The target was a DUF2594 domain-containing protein from Acinetobacter, or possibly one domain of it. The site was a mostly helical surface mixing hydrophobic, polar and charged side chains, and the binder was an antibody Fv, numbered here sequentially along each chain.

Target sequence: MNIVKTQEEAVKEHLVSCISLIKDLSRNLKLEGSNLEFAIEQFNKPVAEMNIKELALLNEMLIGACLKQIA

Starting design: VH: QVQLQQSGAEVKKPGSSVKVSCKASGGNFSKAVFSWVRQAPGQGLEWMGGILPLLETTNYAQKFQGRVTITADESTSTAYMELSSLRSEDTAVYYCAQVDLVHLDEDYWGKGTLVTVSS VL: SYVLTQPPSASGTPGQRVAISCSGSNSNIGKLSFHWYQQLPGAAPKLLIYSKNLRASGVPDRFSGSNSGTSASLAISRLQSEDEADYYCAASRFPYVYLVFGGGTKVTVL

Predicted complex (target, then binder):
């Protein structure tokens, strides 16, 4: 039996990693704020339960929130 | 910028149905939430339901559950709200509103569609 | 089944501060995000404040929001004549777009 991850599984893991990095970077650079918390809370479920479309959207929302914080 | 063009005013009889359209220009249709909010003459705002096309997610206010159907057509960038079993208290201005989930600090509203229910 | 209660009216003179309260009817409403909308006479509503205290794009800093538990407050400092409008608090949960409005507060500028 092949233990290679599916393309879908690999993409999901990547998107989860990106979410974690954005959160860590935002905390370390003091960009953390209500916009980031609000974006995460909108899904009302753990990141581990999100599908690819949800994960991709959350990543876009987090990037948008960070950009608004810097502006 | 996003512009929302709503269909024109309608006069309806009790017991019938109405379907209001909301065509979006600009923005990213699939990643926006479209909400329907009505306002009876001299009254406040009342949320009816909303749709997020990307996730194929629709939600309705409990008061309208069973009478309202909200849909979206990505090919035409148009959201729809259909309200059935109309009664006189459904006379109101019906707004569509849009929030792009990537730009949560901005919203856009149509000008509203007056629906009058009278015999 | 959520209810948001606002006073029906509020007033002030130019330069004053006006605050509008919004009270939730049960403890579960505290799990929703609170927002404020402005509706100028004859116009569609417009987002002022989202997620308790974040100002929407283009909203002046004299508009501020806050919340505590199941209650929210909108403050308008340095009141101006163009602030005469109806103001609605709202609560929502994304991505399901669950949104409930308060009954609205008419602000009059004397």
């Amino acid at each position: 039996m092949n233990i290679v991850k599916t393309q879908e599984e690999a993409v999901k893991e990547h998107l989860v990693s990106c979410i974690s990095l954005i959160k860590d970077l935002s905390r370390n650079l003091k960009l953390e704020g209500s916009n980031l918390e609000f974006a995460i809370e909108q899904f009302n479920k753990p990141v581990a339960e999100m599908n690819i479309k949800e994960l991709a959207l959350l990543n876009e929302m987090l990037i948008g929130a960070c950009l608004k914080q810097i502006a | 910028q996003v512009q929302l063009q709503q269909s024109g005013a309608e006069v309806k009889k009790p017991g019938s149905s109405v379907k209001v359209s909301c065509k979006a220009s600009g923005g990213n249709f699939s990643k926006a939430v479209f909400s329907w909010v009505r306002q009876a003459p001299g009254q406040g705002l009342e949320w009816m339901g909303g749709i997020l096309p990307l996730l194929e997610t629709t939600n309705y206010a409990q008061k309208f559950q069973g009478r309202v159907t909200i849909t979206a057509d990505e090919s035409t960038s148009t959201a729809y709200m259909e309200l059935s079993s109309l009664r006189s208290e459904d006379t109101a201005v019906y707004y569509c509103a849009q929030v792009d989930l990537v730009h949560l600090d901005e919203d856009y509203w149509g000008k509203g569609t007056l629906v009058t229910v009278s015999s | 089944s959520y209810v948001l209660t606002q006073p029906p009216s509020a007033s002030g003179t130019p330069g004053q501060r006006v605050a509008i309260s919004c009270s939730g009817s049960n403890s579960n409403i505290g799990k929703l995000s609170f927002h404020w909308y402005q509706q100028l006479p004859g116009a569609a509503p417009k987002l002022l404040i989202y997620s308790k205290n974040l100002r929407a794009s283009g909203v002046p800093d004299r508009f501020s929001g806050s919340n505590s538990g199941t209650s929210a407050s909108l403050a308008i400092s340095r009141l101006q004549s163009e602030d005469e409008a109806d103001y609605y608090c709202a609560a929502s949960r994304f991505p399901y777009v669950y949104l409930v409005f308060g009954g609205g507060t008419k602000v009059t500028v004397l």

All structures and binding outcomes here were predicted from models, and none was measured.

In the starting model, heavy-chain K31, L54, L55 and L101 gathered around target L57, while heavy-chain L104 and light-chain S33, H35, Y50 and S51 surrounded target F38. Salt bridges joined heavy-chain K31 to target E60 and heavy-chain D105 to target K68, and CDR-L3 ran alongside target Q42, F43 and N44. Each variant was built on, and compared with, the best design so far, called the template.

The first variant combined heavy-chain H103->I with light-chain R93->N, and predicted binding was stronger. In CDR-L3, the arginine had rested against target N44, whereas the shorter asparagine formed a hydrogen bond with the backbone of target Q42. Heavy-chain position 103, in CDR-H3, had no lasting target contact with either side chain. Elsewhere, heavy-chain E56 gained a salt bridge to target K53, and light-chain F94 stopped packing against target Q42. The new hydrogen bond was a plausible contributor, though the swaps were not tested separately. Both entered the template.

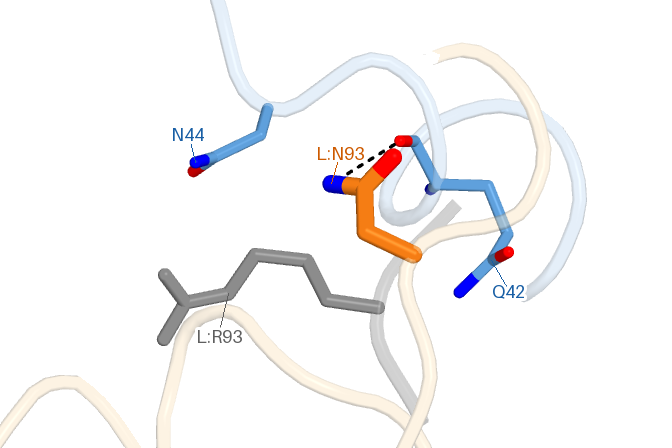
Light-chain R93->N beside target Q42 and N44, with the old side chain in gray, the new one in orange and the target's residues in blue. Throughout, dashed lines are the polar contacts of just the one model drawn; a bond that most other predictions lack is treated as absent in the text.

With light-chain P95->V, predicted affinity rose. Proline and valine both lay against target Q42 and F43, so the differences showed up elsewhere. Light-chain F94 now reached target F38, light-chain Y96 met target N44, and heavy-chain D105 leaned on target K68, although heavy-chain E56 lost its bridge to target K53. Proline constrains the backbone, and replacing it may have let CDR-L3 settle more closely onto the surface. The valine was kept.

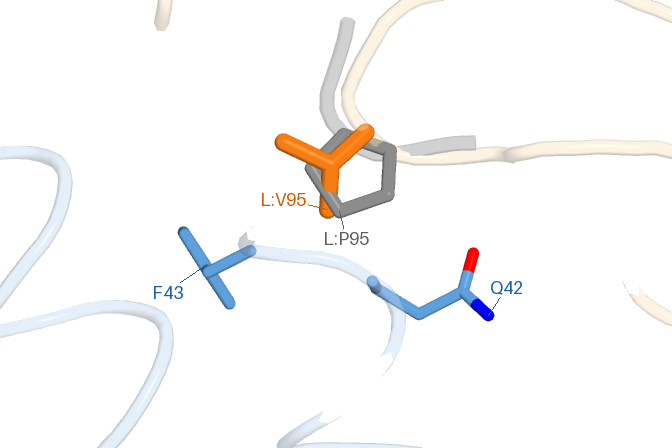
Light-chain P95->V with target Q42 and F43.

Next came light-chain Y96->K, which improved predicted binding. This CDR-L3 position exchanged the tyrosine's contact with target N44 for a hydrogen bond to the backbone of target F43. That residue sat at the end of a helix, where exposed carbonyls can suit a flexible donor such as lysine. Heavy-chain K31 also touched target L57, and heavy-chain E56 recovered its bridge to target K53. The lysine was carried forward.

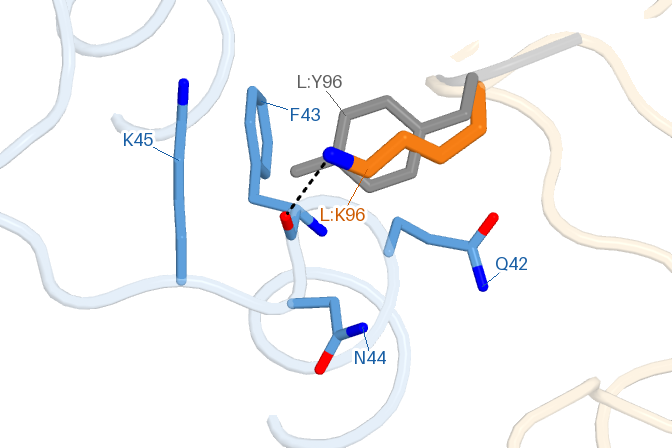
Light-chain Y96->K near target Q42, F43, N44 and K45.

Pairing heavy-chain I103->V with light-chain L54->M left predicted binding essentially unchanged. The isoleucine had only grazed target K68, and valine made no consistent contact. In CDR-L2, leucine had covered target S34 and N35, while methionine merely brushed N35. Light-chain V95 picked up a contact with target M61. These changes may have been minor or may have offset one another, and neither swap was kept.

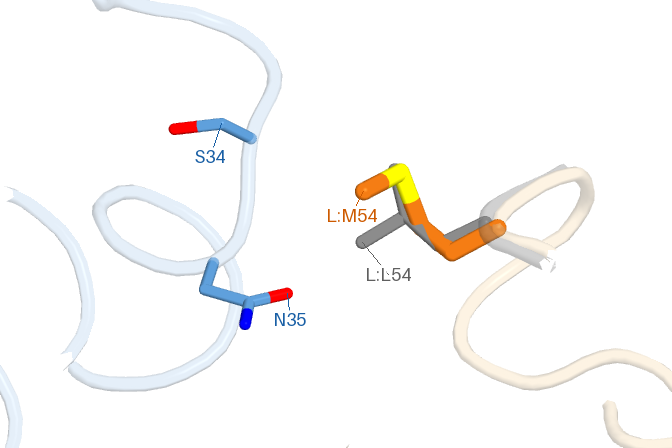
Light-chain L54->M next to target S34 and N35.

A variant with heavy-chain L55->D and light-chain V95->M had far weaker predicted binding. In CDR-H2, the leucine had nestled against target K53, E54 and L57, but aspartate held none of those contacts. Heavy-chain K31 and L54 also came away from target L57, and the bridge from heavy-chain E56 to target K53 disappeared. The methionine kept valine's contacts with target Q42 and F43 and extended to target L57. The lost contacts thus clustered around the aspartate, though this pair alone could not establish the cause. The template stayed as it was.

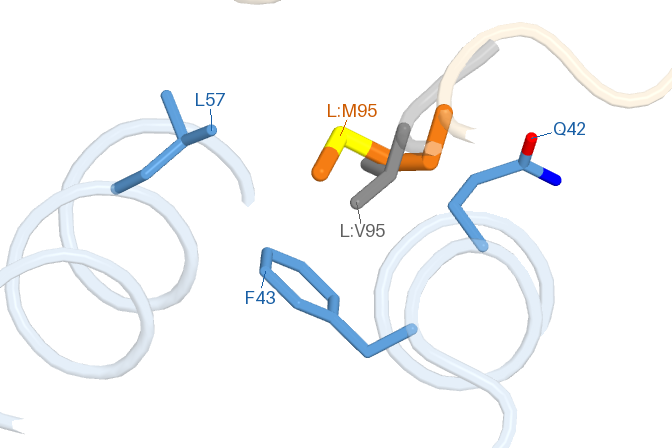
Light-chain V95->M with target Q42, F43 and L57.

When heavy-chain L55->D was made alone, predicted affinity fell sharply. The position again lost its hold on target K53, E54 and L57. Heavy-chain K31 left target L57 and heavy-chain E56 left target K53, while a new contact between light-chain V95 and target M61 did not compensate. This swap was therefore enough for a large loss. Aspartate is short and costly to remove from water, so it probably could not cover the hydrophobic surface that leucine had. It was discarded.

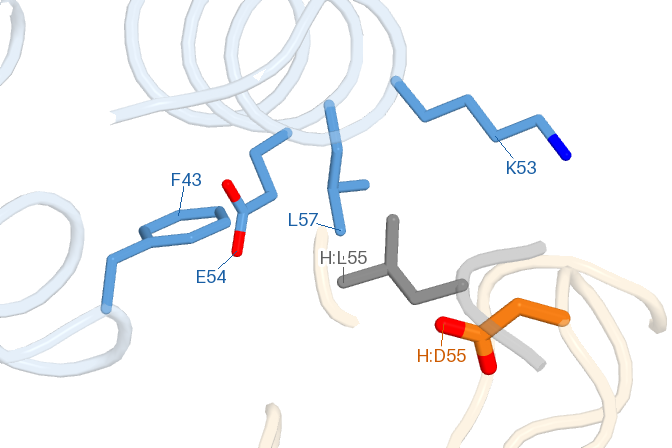
Heavy-chain L55->D among target F43, K53, E54 and L57.

Light-chain Y50->G together with light-chain N93->R was strongly disfavored by the calculation. The framework tyrosine had hydrogen-bonded to target N35, and glycine had no side chain to take its place. Arginine lay along target Q42 and N44 but lacked asparagine's bond to the Q42 backbone. Light-chain S33 also lost a hydrogen bond to target Q42, and light-chain H35 parted from target F38. New contacts from light-chain K52 to target S34 and F38, and a backbone hydrogen bond from light-chain V95 to target Q42, did not make up the difference. Either swap could have been responsible, and both were dropped.

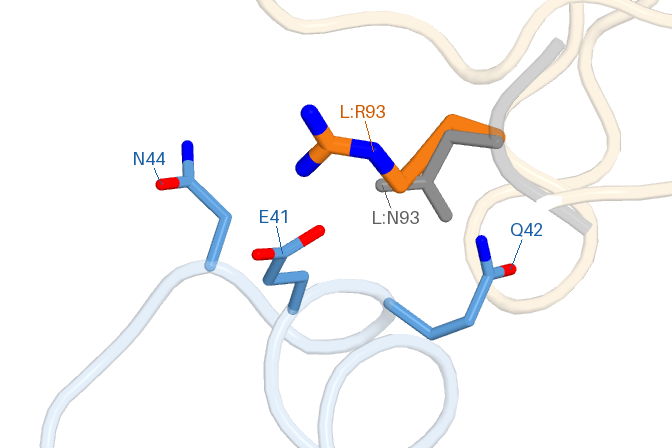
Light-chain N93->R beside target E41, Q42 and N44.

The single swap light-chain N93->H made the modelled interaction weaker. Histidine preserved both the packing against target Q42 and the hydrogen bond to its backbone, but light-chain S33 lost its own bond to that residue. The bulkier ring may have disturbed the polar network around target Q42, even with its own contacts intact. Asparagine stayed in the template.

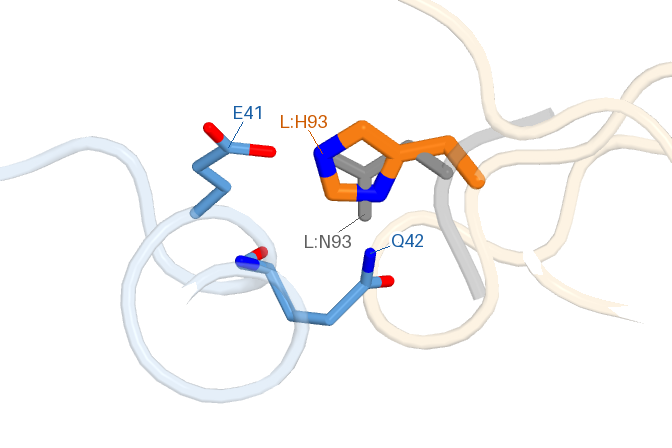
Light-chain N93->H with target E41 and Q42.

Heavy-chain L54->V, heavy-chain E56->D and light-chain L54->Q arrived together, and predicted binding improved. In CDR-H2, valine only skimmed target K53 and L57, where leucine had sat against L57, and aspartate maintained the salt bridge to target K53. In CDR-L2, glutamine gave up leucine's contact with target N35 but stayed against target S34 and hydrogen-bonded to it, a reasonable match for a polar patch. Light-chain Y50 gained packing against target N35. No swap could be credited individually, and all three joined the template.

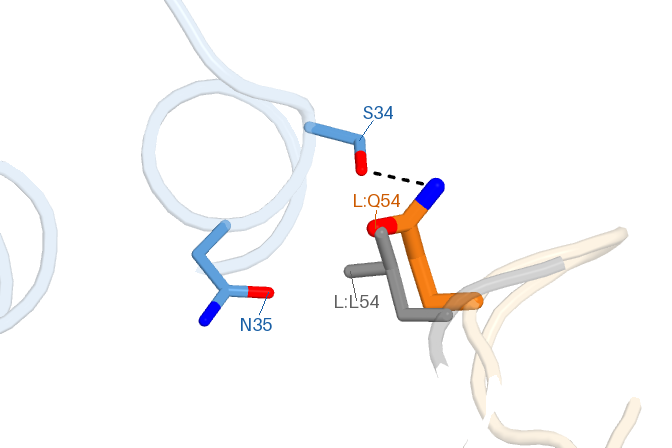
Light-chain L54->Q next to target S34 and N35.

Combining heavy-chain V54->L with light-chain N93->H reduced predicted binding. The restored leucine made fuller contact with target K53 and L57. Histidine still touched target Q42, this time without the hydrogen bond to its backbone. Light-chain H35 lost target F38 and light-chain K96 lost its bond to target F43, although light-chain V95 gained a backbone hydrogen bond to target Q42. The result agreed with histidine's earlier showing and left the leucine's effect unresolved. Neither swap was retained.

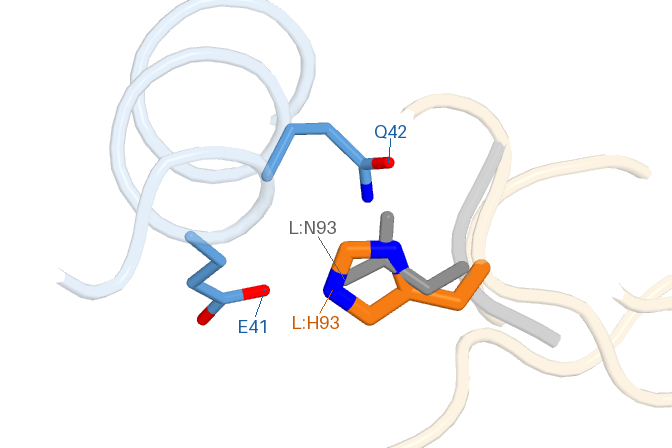
Light-chain N93->H alongside target E41 and Q42.

For heavy-chain V102->R plus light-chain F94->L, the modelled interaction got stronger. In CDR-H3, arginine rested against target E60 as valine had, with no salt bridge despite their opposite charges. In CDR-L3, leucine kept phenylalanine's contact with target F38 and its backbone hydrogen bond to target Q42, and added packing against Q42. Heavy-chain L101 gained contact with target L57, light-chain Y50 met target F38, and heavy-chain E106 formed a salt bridge with target K68, while light-chain K96 lost its bond to target F43. The gain may have reflected a closer fit across the interface. Both swaps were carried forward.

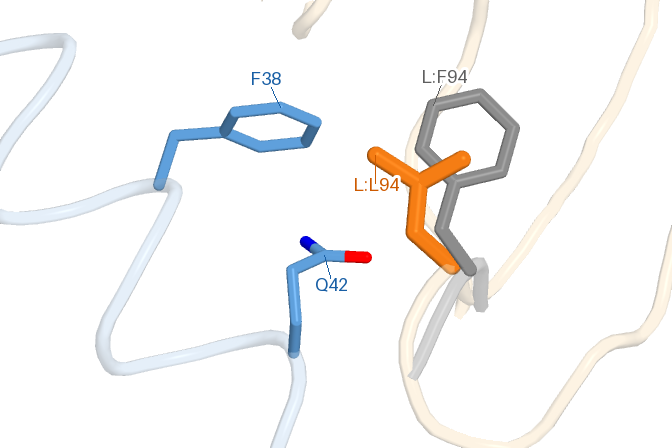
Light-chain F94->L with target F38 and Q42.

Heavy-chain L55->K lowered predicted affinity. Lysine formed a salt bridge with target E54 and still touched target L57, but it lost leucine's packing against target K53 and E54. An exposed ion pair competes with water, and this one apparently offered less than the snug hydrophobic fit it replaced. The template kept its leucine.

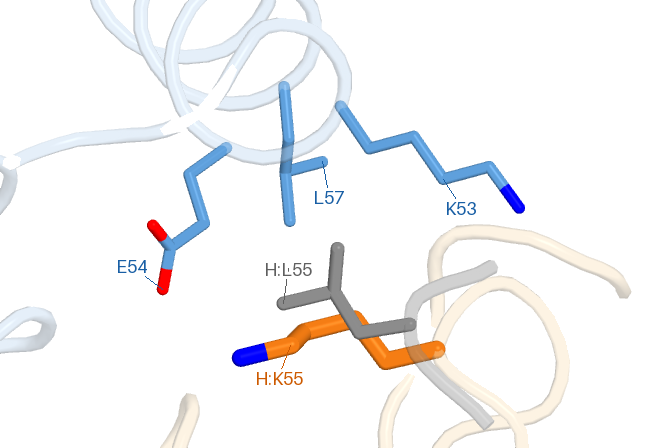
Heavy-chain L55->K facing target K53, E54 and L57.

With heavy-chain V54->E and heavy-chain L55->E, predicted binding was weaker. The first glutamate gave up valine's contact with target L57 and sat near the like charge of target E60. The second still reached target L57 but no longer K53 or E54. Heavy-chain K31 also lost target L57, while light-chain K96 met target N44 and moved clear of the positive target K45. Repulsion and lost packing probably both played a part, and the pair was set aside.

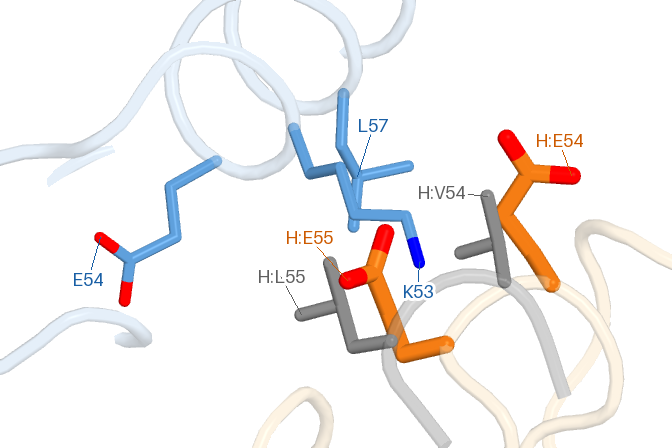
Heavy-chain V54->E and L55->E near target K53, E54 and L57.

Heavy-chain F34->T made no appreciable difference to predicted binding. Neither side chain at this CDR-H1 position engaged the target consistently, which may explain why such a change in size mattered so little at the interface. Phenylalanine remained.

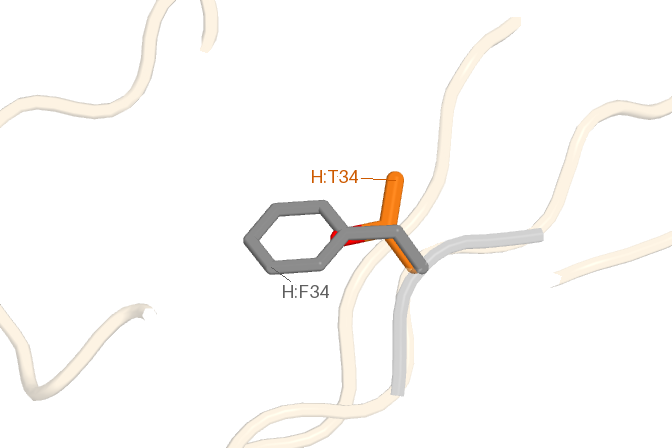
Heavy-chain F34->T, with no target residue close enough to be drawn.

After light-chain Q54->K and light-chain L99->M, predicted affinity stayed about level. Lysine preserved glutamine's hydrogen bond to target S34 and added packing against target S34 and N35, while light-chain position 99 in CDR-L3 had no stable target contact before or after. The extra packing brought no evident benefit in this pairing, and neither swap was adopted.

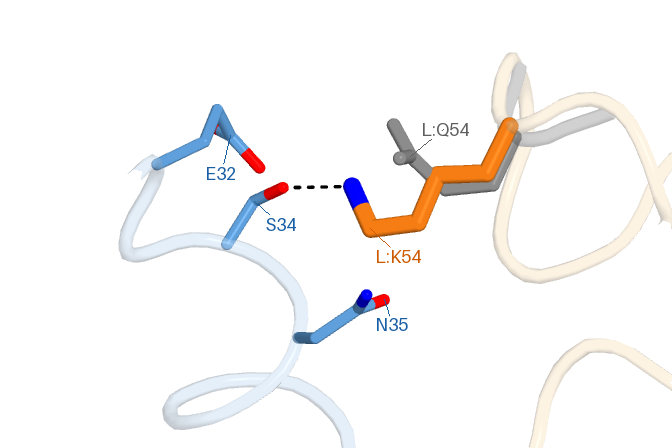
Light-chain Q54->K beside target E32, S34 and N35.

The best design overall was the template formed when heavy-chain V102->R and light-chain F94->L were added. It carried heavy-chain L54->V, E56->D, V102->R and H103->I, with light-chain L54->Q, R93->N, F94->L, P95->V and Y96->K. Its predicted binding was far stronger than that of the starting design, and its interface was modelled with confidence.

Final design: VH: QVQLQQSGAEVKKPGSSVKVSCKASGGNFSKAVFSWVRQAPGQGLEWMGGILPVLDTTNYAQKFQGRVTITADESTSTAYMELSSLRSEDTAVYYCAQVDLRILDEDYWGKGTLVTVSS VL: SYVLTQPPSASGTPGQRVAISCSGSNSNIGKLSFHWYQQLPGAAPKLLIYSKNQRASGVPDRFSGSNSGTSASLAISRLQSEDEADYYCAASNLVKVYLVFGGGTKVTVL

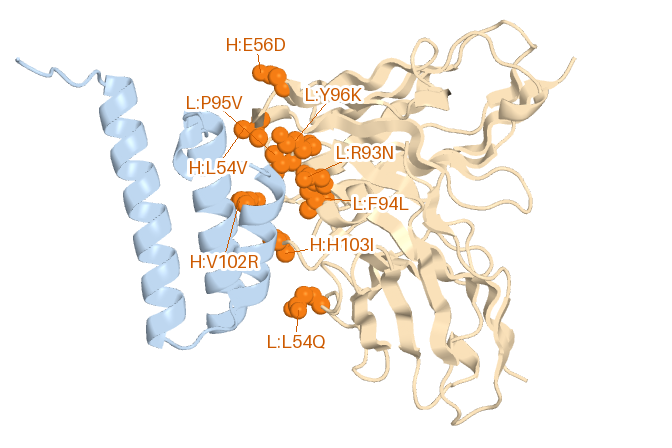
The whole final complex, with the target in pale blue, the binder in pale orange and the side chains that differ from the start as orange spheres.

The predictions favored a binder that covered target L57 and F38 and placed polar partners around them. Heavy-chain V54, L55 and L101 supplied hydrophobic cover for target L57, with the clearest evidence for leucine at position 55. Target F38 was enclosed by heavy-chain L104 and light-chain S33, H35, Y50, S51 and L94. Along target Q42 and F43, the calculation preferred a compact, hydrogen-bonding asparagine at light-chain 93 and valine over proline at light-chain 95. Lysine was favored over tyrosine at light-chain 96, though it ended up near target K45 without its hydrogen bond.

The favored design also used light-chain Y50 and Q54 to hydrogen-bond to target N35 and S34, and it matched charges: heavy-chain K31 with target E60, heavy-chain D56 with target K53, and heavy-chain D105 and E106 with target K68. Those interactions were not tested individually. The predictions argued most directly against charge at heavy-chain 55, especially aspartate, and against histidine at light-chain 93. Glutamate at heavy-chain 54, glycine at light-chain 50 and arginine at light-chain 93 also looked worth avoiding, though that evidence came only from combined swaps.